# Binder edits against a Cupriavidus BON domain-containing protein

Target, a BON domain-containing protein from Cupriavidus: MMQTEIQASTWTSPDEEDELLRERIGTCIAEACGGDMPDGVAVHVVDRQVTITGRVEDSDLSRRIAQAAATPPGILGVTNLLVTRVPSQAQGS

Starting minibinder: SRIRRERIKEEIVKLVLQAKPLVEKYGGLINEGKVNPDDPTPAGKTYEFKEMVEKTAEALEKSPDEGEKALRELREFARKNLGLN

The predicted pose of the binder on its target:
Amino acid sequence: MMQTEIQASTWTSPDEEDELLRERIGTCIAEACGGDMPDGVAVHVVDRQVTITGRVEDSDLSRRIAQAAATPPGILGVTNLLVTRVPSQAQGS
Amino acid sequence: SRIRRERIKEEIVKLVLQAKPLVEKYGGLINEGKVNPDDPTPAGKTYEFKEMVEKTAEALEKSPDEGEKALRELREFARKNLGLN
């Protein structure tokens, strides 16, 4: 497959680069989390800076997501803004 | 529009990067459930900041107008409570 070589094309725009990075980050996170992106997790990429928002069940999952998000080459930084769900609160929305 | 949405995204990221040291300092306490977003401490305000960024990003996905309104609130909160900007 020639996916990575397409990145070097003369027609690649900044929006397309961020979108490609976002897709690659999503794949890395899904792999680290058992094959699927956890519900309520969102990844945002601007100028190779990654911001992760949302809610996860525990701190180990939060750390695993942030570490996975840093895997693709070309990322300048990851800011993990995930919060964990408070276990003592049984209320739904 | 796309240009306006990109500007709002850039402003959100700028603010998040300014907050990054606080996020890293208090992230462990927040994730261990030791902090409430209503706590007047720096850790509590950092927790609230995380929630407000999530809400701002969600608002931006709905429209640039909603995103800009939420960003204004986020920026005001960060200035007043975290000493940023």

All structures and binding outcomes here are computed, and only experiments could confirm them.

## 1. Leu17 to Ser

Leu17, in the binder's first helix, rests against target Gln49. What happens with a small, polar serine there?

Result: The candidate is far less likely to bind, by the model, and has no reliable pose. Serine probably covers too little of Gln49.

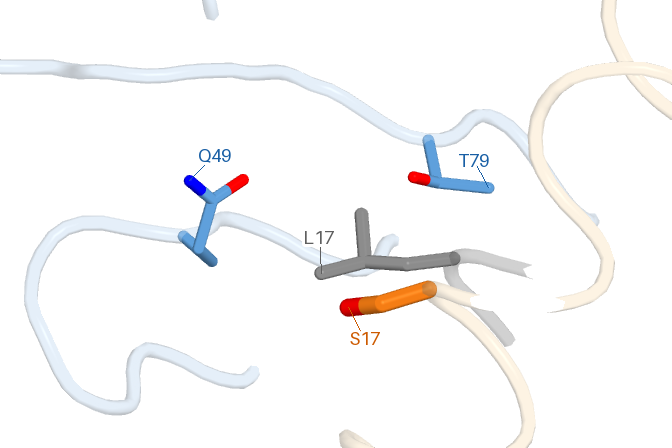
Leu17 to Ser near target Gln49 and Thr79, with the old side chain gray, the new one orange and target residues blue. Throughout, dashed lines are the polar contacts of just the one model drawn; only those that persist from model to model count as bonds in the text.

## 2. Leu17 to Tyr

How does a larger, aromatic tyrosine fare in Leu17's place against target Gln49?

Result: The calculation strongly disfavors it and finds no convincing placement. The ring may be too bulky.

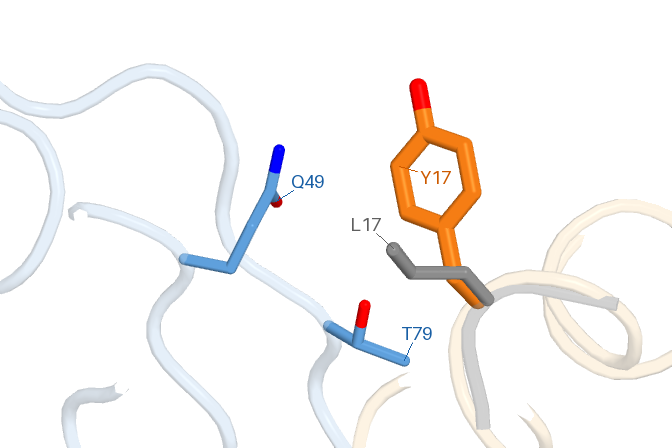
Leu17 to Tyr, overlaid on the earlier pose, near target Gln49 and Thr79.

## 3. Lys9 to Tyr and Val23 to Leu

In the first helix, Lys9 touches target Val46, and Val23 touches target Leu81. What does added bulk at both do?

Result: The pair is predicted to bind far worse. Its pose is uncertain, and this candidate alone cannot separate the edits.

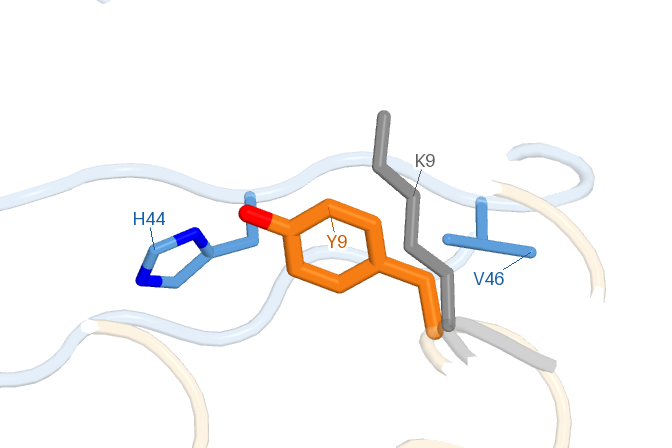
Lys9 to Tyr, overlaid on the earlier pose, near target His44 and Val46.

## 4. Lys9 to Leu

What if uncharged leucine replaces Lys9 against target Val46?

Result: This candidate is predicted to bind better and becomes the running best. Leu9 touches both Val46 and His44 on a target strand, where a nonpolar side chain probably buries more easily than lysine.

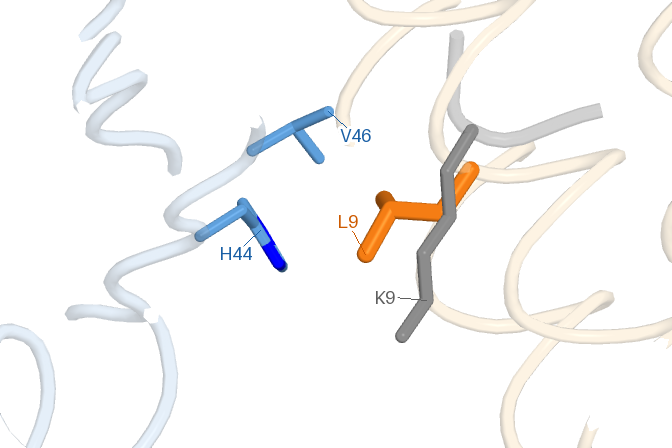
Lys9 to Leu beside target His44 and Val46.

## 5. Glu10 to Asp and Leu17 to Phe

First-helix Glu10 touches target Val46 and lies near the like charge of target Asp15, while Leu17 meets target Gln49. How do a shorter acid and a ring compare?

Result: Binding is much less likely, by the model, and no dependable pose emerges. Another poor fit at position 17 is plausible, but Asp10 could contribute.

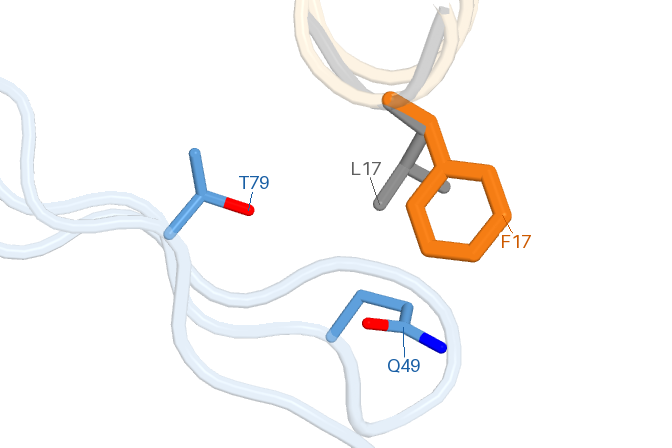
Leu17 to Phe, overlaid on the earlier pose, near target Gln49 and Thr79.

## 6. Val23 to Leu

Val23 sits against target Leu81. What does leucine do here as the only edit?

Result: It is heavily disfavored by the calculation, with no trustworthy pose. The longer side chain may crowd Leu81, which could also account for candidate 3.

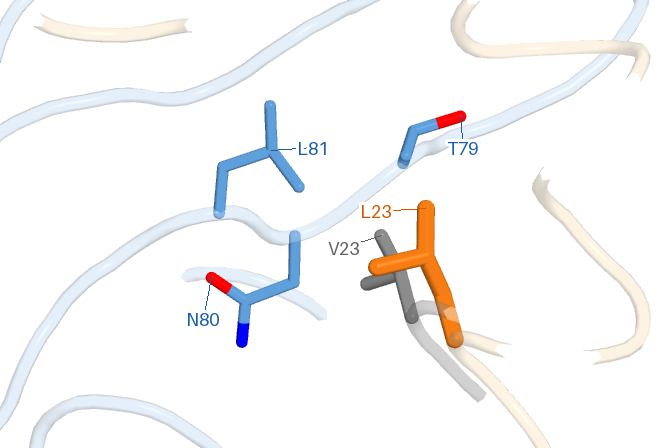
Val23 to Leu beside target Thr79, Asn80 and Leu81.

## 7. Tyr47 to Phe

Tyr47, in the binder's second helix, leans on target Val83. Does its hydroxyl matter?

Result: Without it, the design is predicted to bind far worse. Phe47 only grazes Val83, suggesting that the hydroxyl helps position the ring.

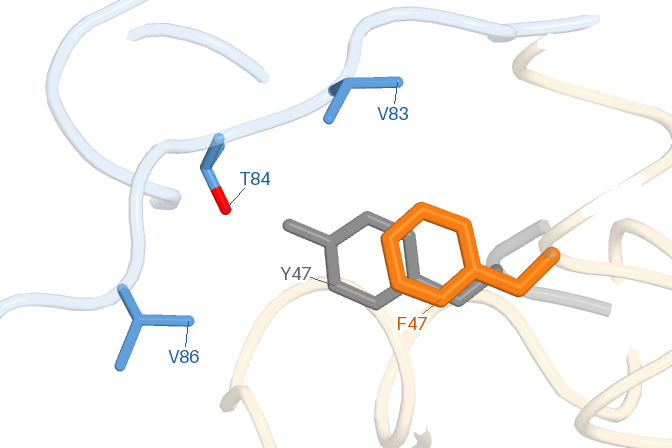
Tyr47 to Phe near target Val83, Thr84 and Val86.

## 8. Val53 to His and Glu54 to Leu

In the second helix, Val53 touches target Leu81. Glu54 meets target Thr53 and Gly54 and forms a salt bridge with target Arg55. What follows from swapping their polar and nonpolar character?

Result: The calculation strongly disfavors the pair. His53 keeps Leu81 and hydrogen-bonds to target Thr53, while Leu54 retains only target Gly54. Burying polar histidine or losing Glu54's contacts may be responsible.

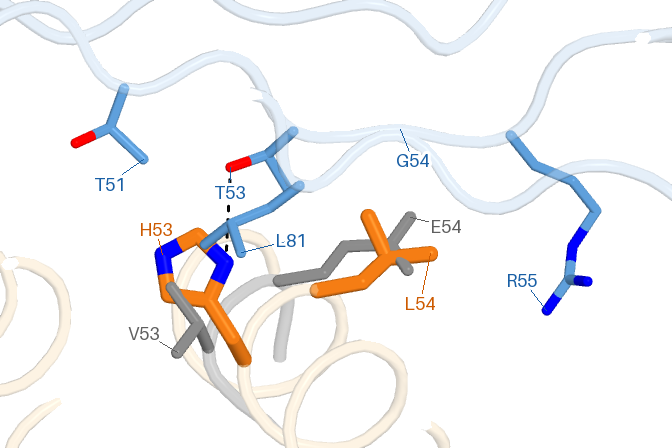
Val53 to His and Glu54 to Leu near target Thr53, Gly54, Arg55 and Leu81.

## 9. Glu51 to Gln

Second-helix Glu51 forms a salt bridge with target Arg55. What does a neutral amide change?

Result: The candidate is about as likely to bind, by the model, so the running best stands. Gln51 makes no lasting target contact, suggesting that the bridge adds little.

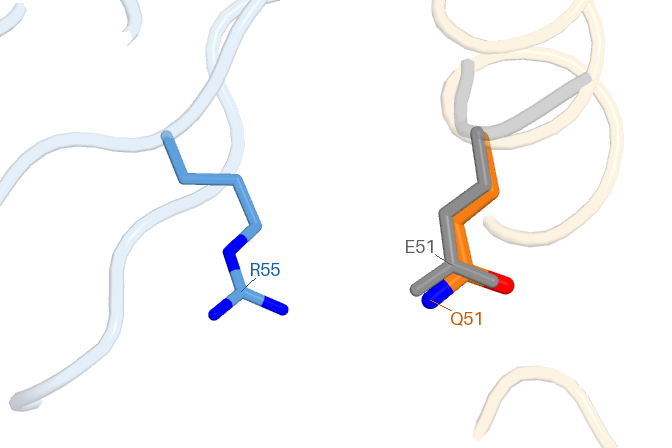
Glu51 to Gln near target Arg55.

## 10. Glu6 to Arg

First-helix Glu6 lies against target Asp15, another negative residue. What does reversing its charge do?

Result: The design is predicted to bind far better and becomes the running best. Arg6 touches target Asp15 and Val46 and forms salt bridges with target Asp18 and Asp47. Repulsion apparently gives way to attraction at this acidic patch.

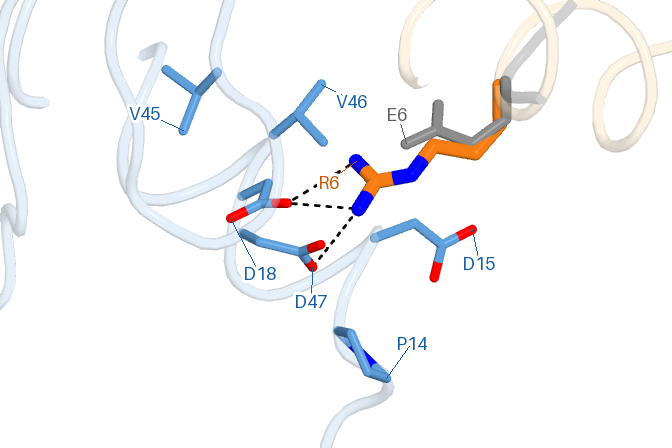
Glu6 to Arg near target Asp15, Asp18, Val46 and Asp47.

## 11. Glu48 to Arg and Glu54 to Arg

Second-helix Glu48 has no stable target contact, while Glu54 touches target Thr53 and Gly54 and pairs with target Arg55. How do two arginines fare?

Result: The calculation favors them, and both join the running best. Arg48 makes no stable contact either, and Arg54 keeps the packing but faces Arg55's like charge. These contacts do not explain the gain, and neither edit can be credited alone.

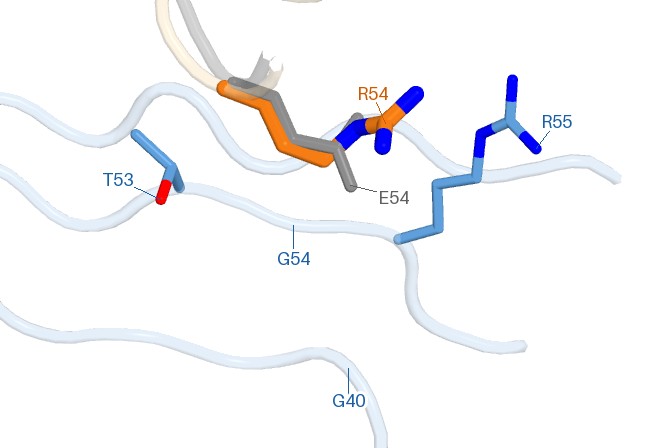
Glu54 to Arg near target Thr53, Gly54 and Arg55.

## 12. Glu32 to Phe

Glu32, ending the first helix, just brushes target Pro87. What does an aromatic ring offer here?

Result: Predicted binding is essentially unchanged, and the edit is not kept. Phe32 meets target Val83, Thr84 and Arg85, but binder Ile30 and Asn31 lose contacts, including Asn31's backbone hydrogen bond to Thr84. Gains and losses may cancel.

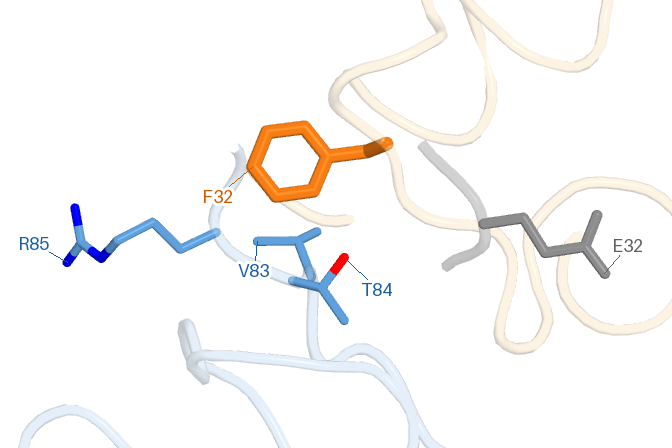
Glu32 to Phe near target Val83, Thr84 and Arg85, with the old binder overlaid on the new pose.

## 13. Arg6 to Pro and Glu51 to Val

Arg6 bridges to target Asp18 and Asp47, and Glu51 to target Arg55. What happens without either charge?

Result: The candidate is less likely to bind, by the model. Pro6 holds no steady contact, and Val51 merely skims target Val83. Given candidate 9, losing Arg6's bridges is the likelier cause, though proline may also disturb the helix.

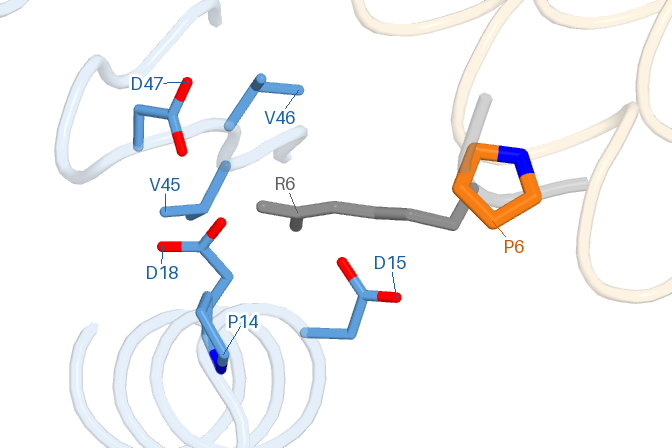
Arg6 to Pro near target Asp15, Asp18, Val46 and Asp47.

## 14. Tyr47 to Met and Lys50 to Tyr

Both second-helix residues touch target Val83. Lys50 also meets target Leu81 and hydrogen-bonds to the backbone of target Leu82. How do methionine and tyrosine compare?

Result: This combination is predicted to bind much worse. Their packing persists, but the hydrogen bond disappears, as do binder Lys20's contacts with target Val78 and Thr79. Lost backbone bonds may matter, as may losing Tyr47.

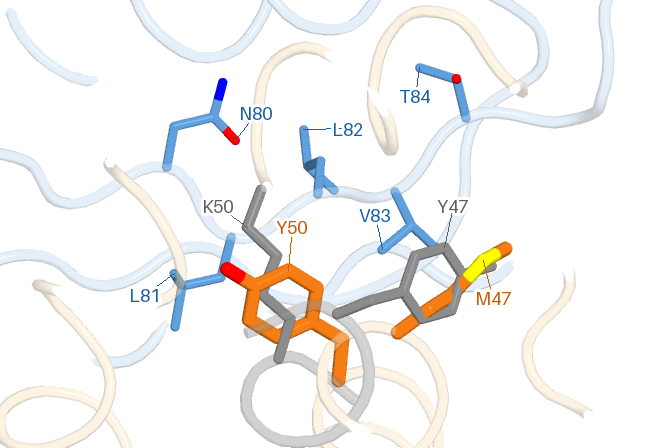
Tyr47 to Met and Lys50 to Tyr near target Leu81, Leu82 and Val83.

## 15. Leu9 to Thr and Gly33 to Phe

Leu9 rests on target Val46, while Gly33, in a binder loop, scarcely reaches target Pro87. What comes of shrinking one and enlarging the other?

Result: The pair is strongly disfavored by the calculation. Thr9 keeps Val46, and Phe33 reaches target Arg55, Val83, Thr84 and Arg85. However, binder Arg6 and Glu10 leave Val46, and binder Val16 leaves target Thr51. Either edit may shift the first helix.

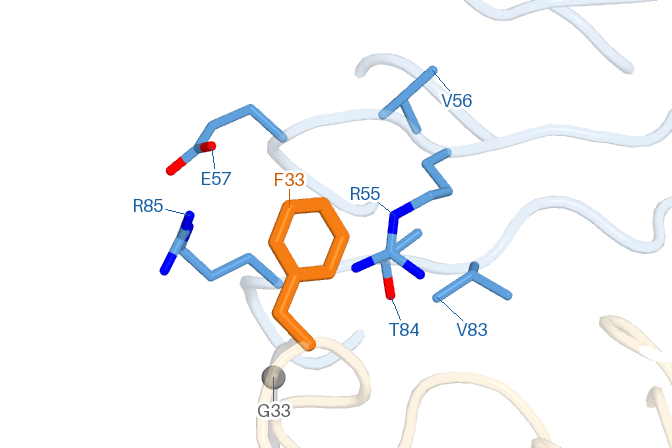
Gly33 to Phe near target Arg55, Val83, Thr84 and Arg85, with the old binder overlaid on the new pose.

## 16. Val16 to Leu and Glu51 to Gln

First-helix Val16 nestles among target Thr51, Thr79 and Leu81, and Glu51 pairs with target Arg55. What do a longer side chain and a neutral amide do together?

Result: By the model, binding is far less likely, and the pose is unresolved. Since Gln51 alone changes little in candidate 9, crowding by Leu16 is the likelier explanation.

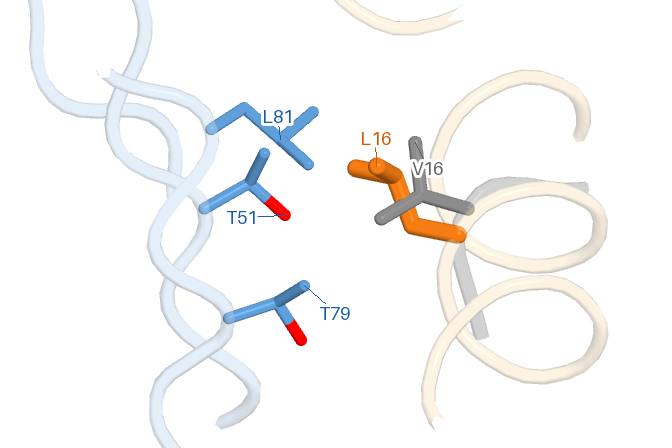
Val16 to Leu, overlaid on the earlier pose, near target Thr51, Thr79 and Leu81.

## The final design and what the target wants

Candidate 11 is the overall best, predicted to bind far better than the start. It carries Glu6 to Arg, Lys9 to Leu, Glu48 to Arg and Glu54 to Arg.

Final sequence: SRIRRRRILEEIVKLVLQAKPLVEKYGGLINEGKVNPDDPTPAGKTYRFKEMVRKTAEALEKSPDEGEKALRELREFARKNLGLN

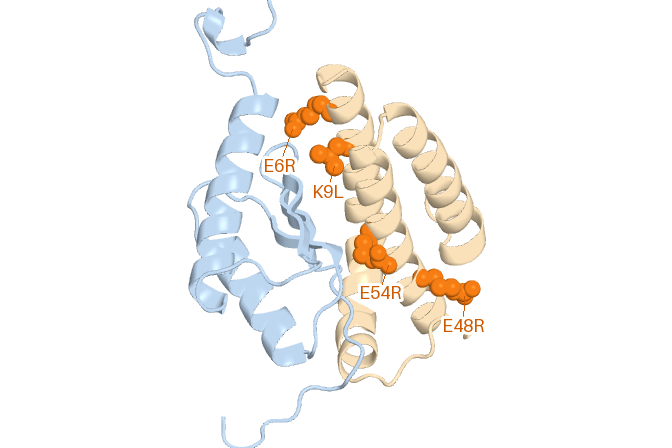
The final complex, with the target pale blue, the binder pale orange and side chains that differ from the start as orange spheres.

The predictions favor positive arginine at binder position 6, facing target Asp15, Asp18 and Asp47, and nonpolar leucine at 9, against target Val46. They favor keeping the first helix's closely sized aliphatic residues: Val16 and Val23 against target Leu81, and Leu17 against target Gln49. The preferred design also keeps Tyr47 on target Val83, and Lys20 and Lys50 hydrogen-bonded to the target backbone. Arginines at binder positions 48 and 54 are favored as a pair, while Glu51's charge appears optional.

The calculations argue against enlarging binder Val23 and probably Val16, putting serine or tyrosine at 17, or removing Tyr47's hydroxyl. Aromatic contacts added at 32 or 33 bring no predicted benefit in these candidates, where existing contacts are lost alongside them.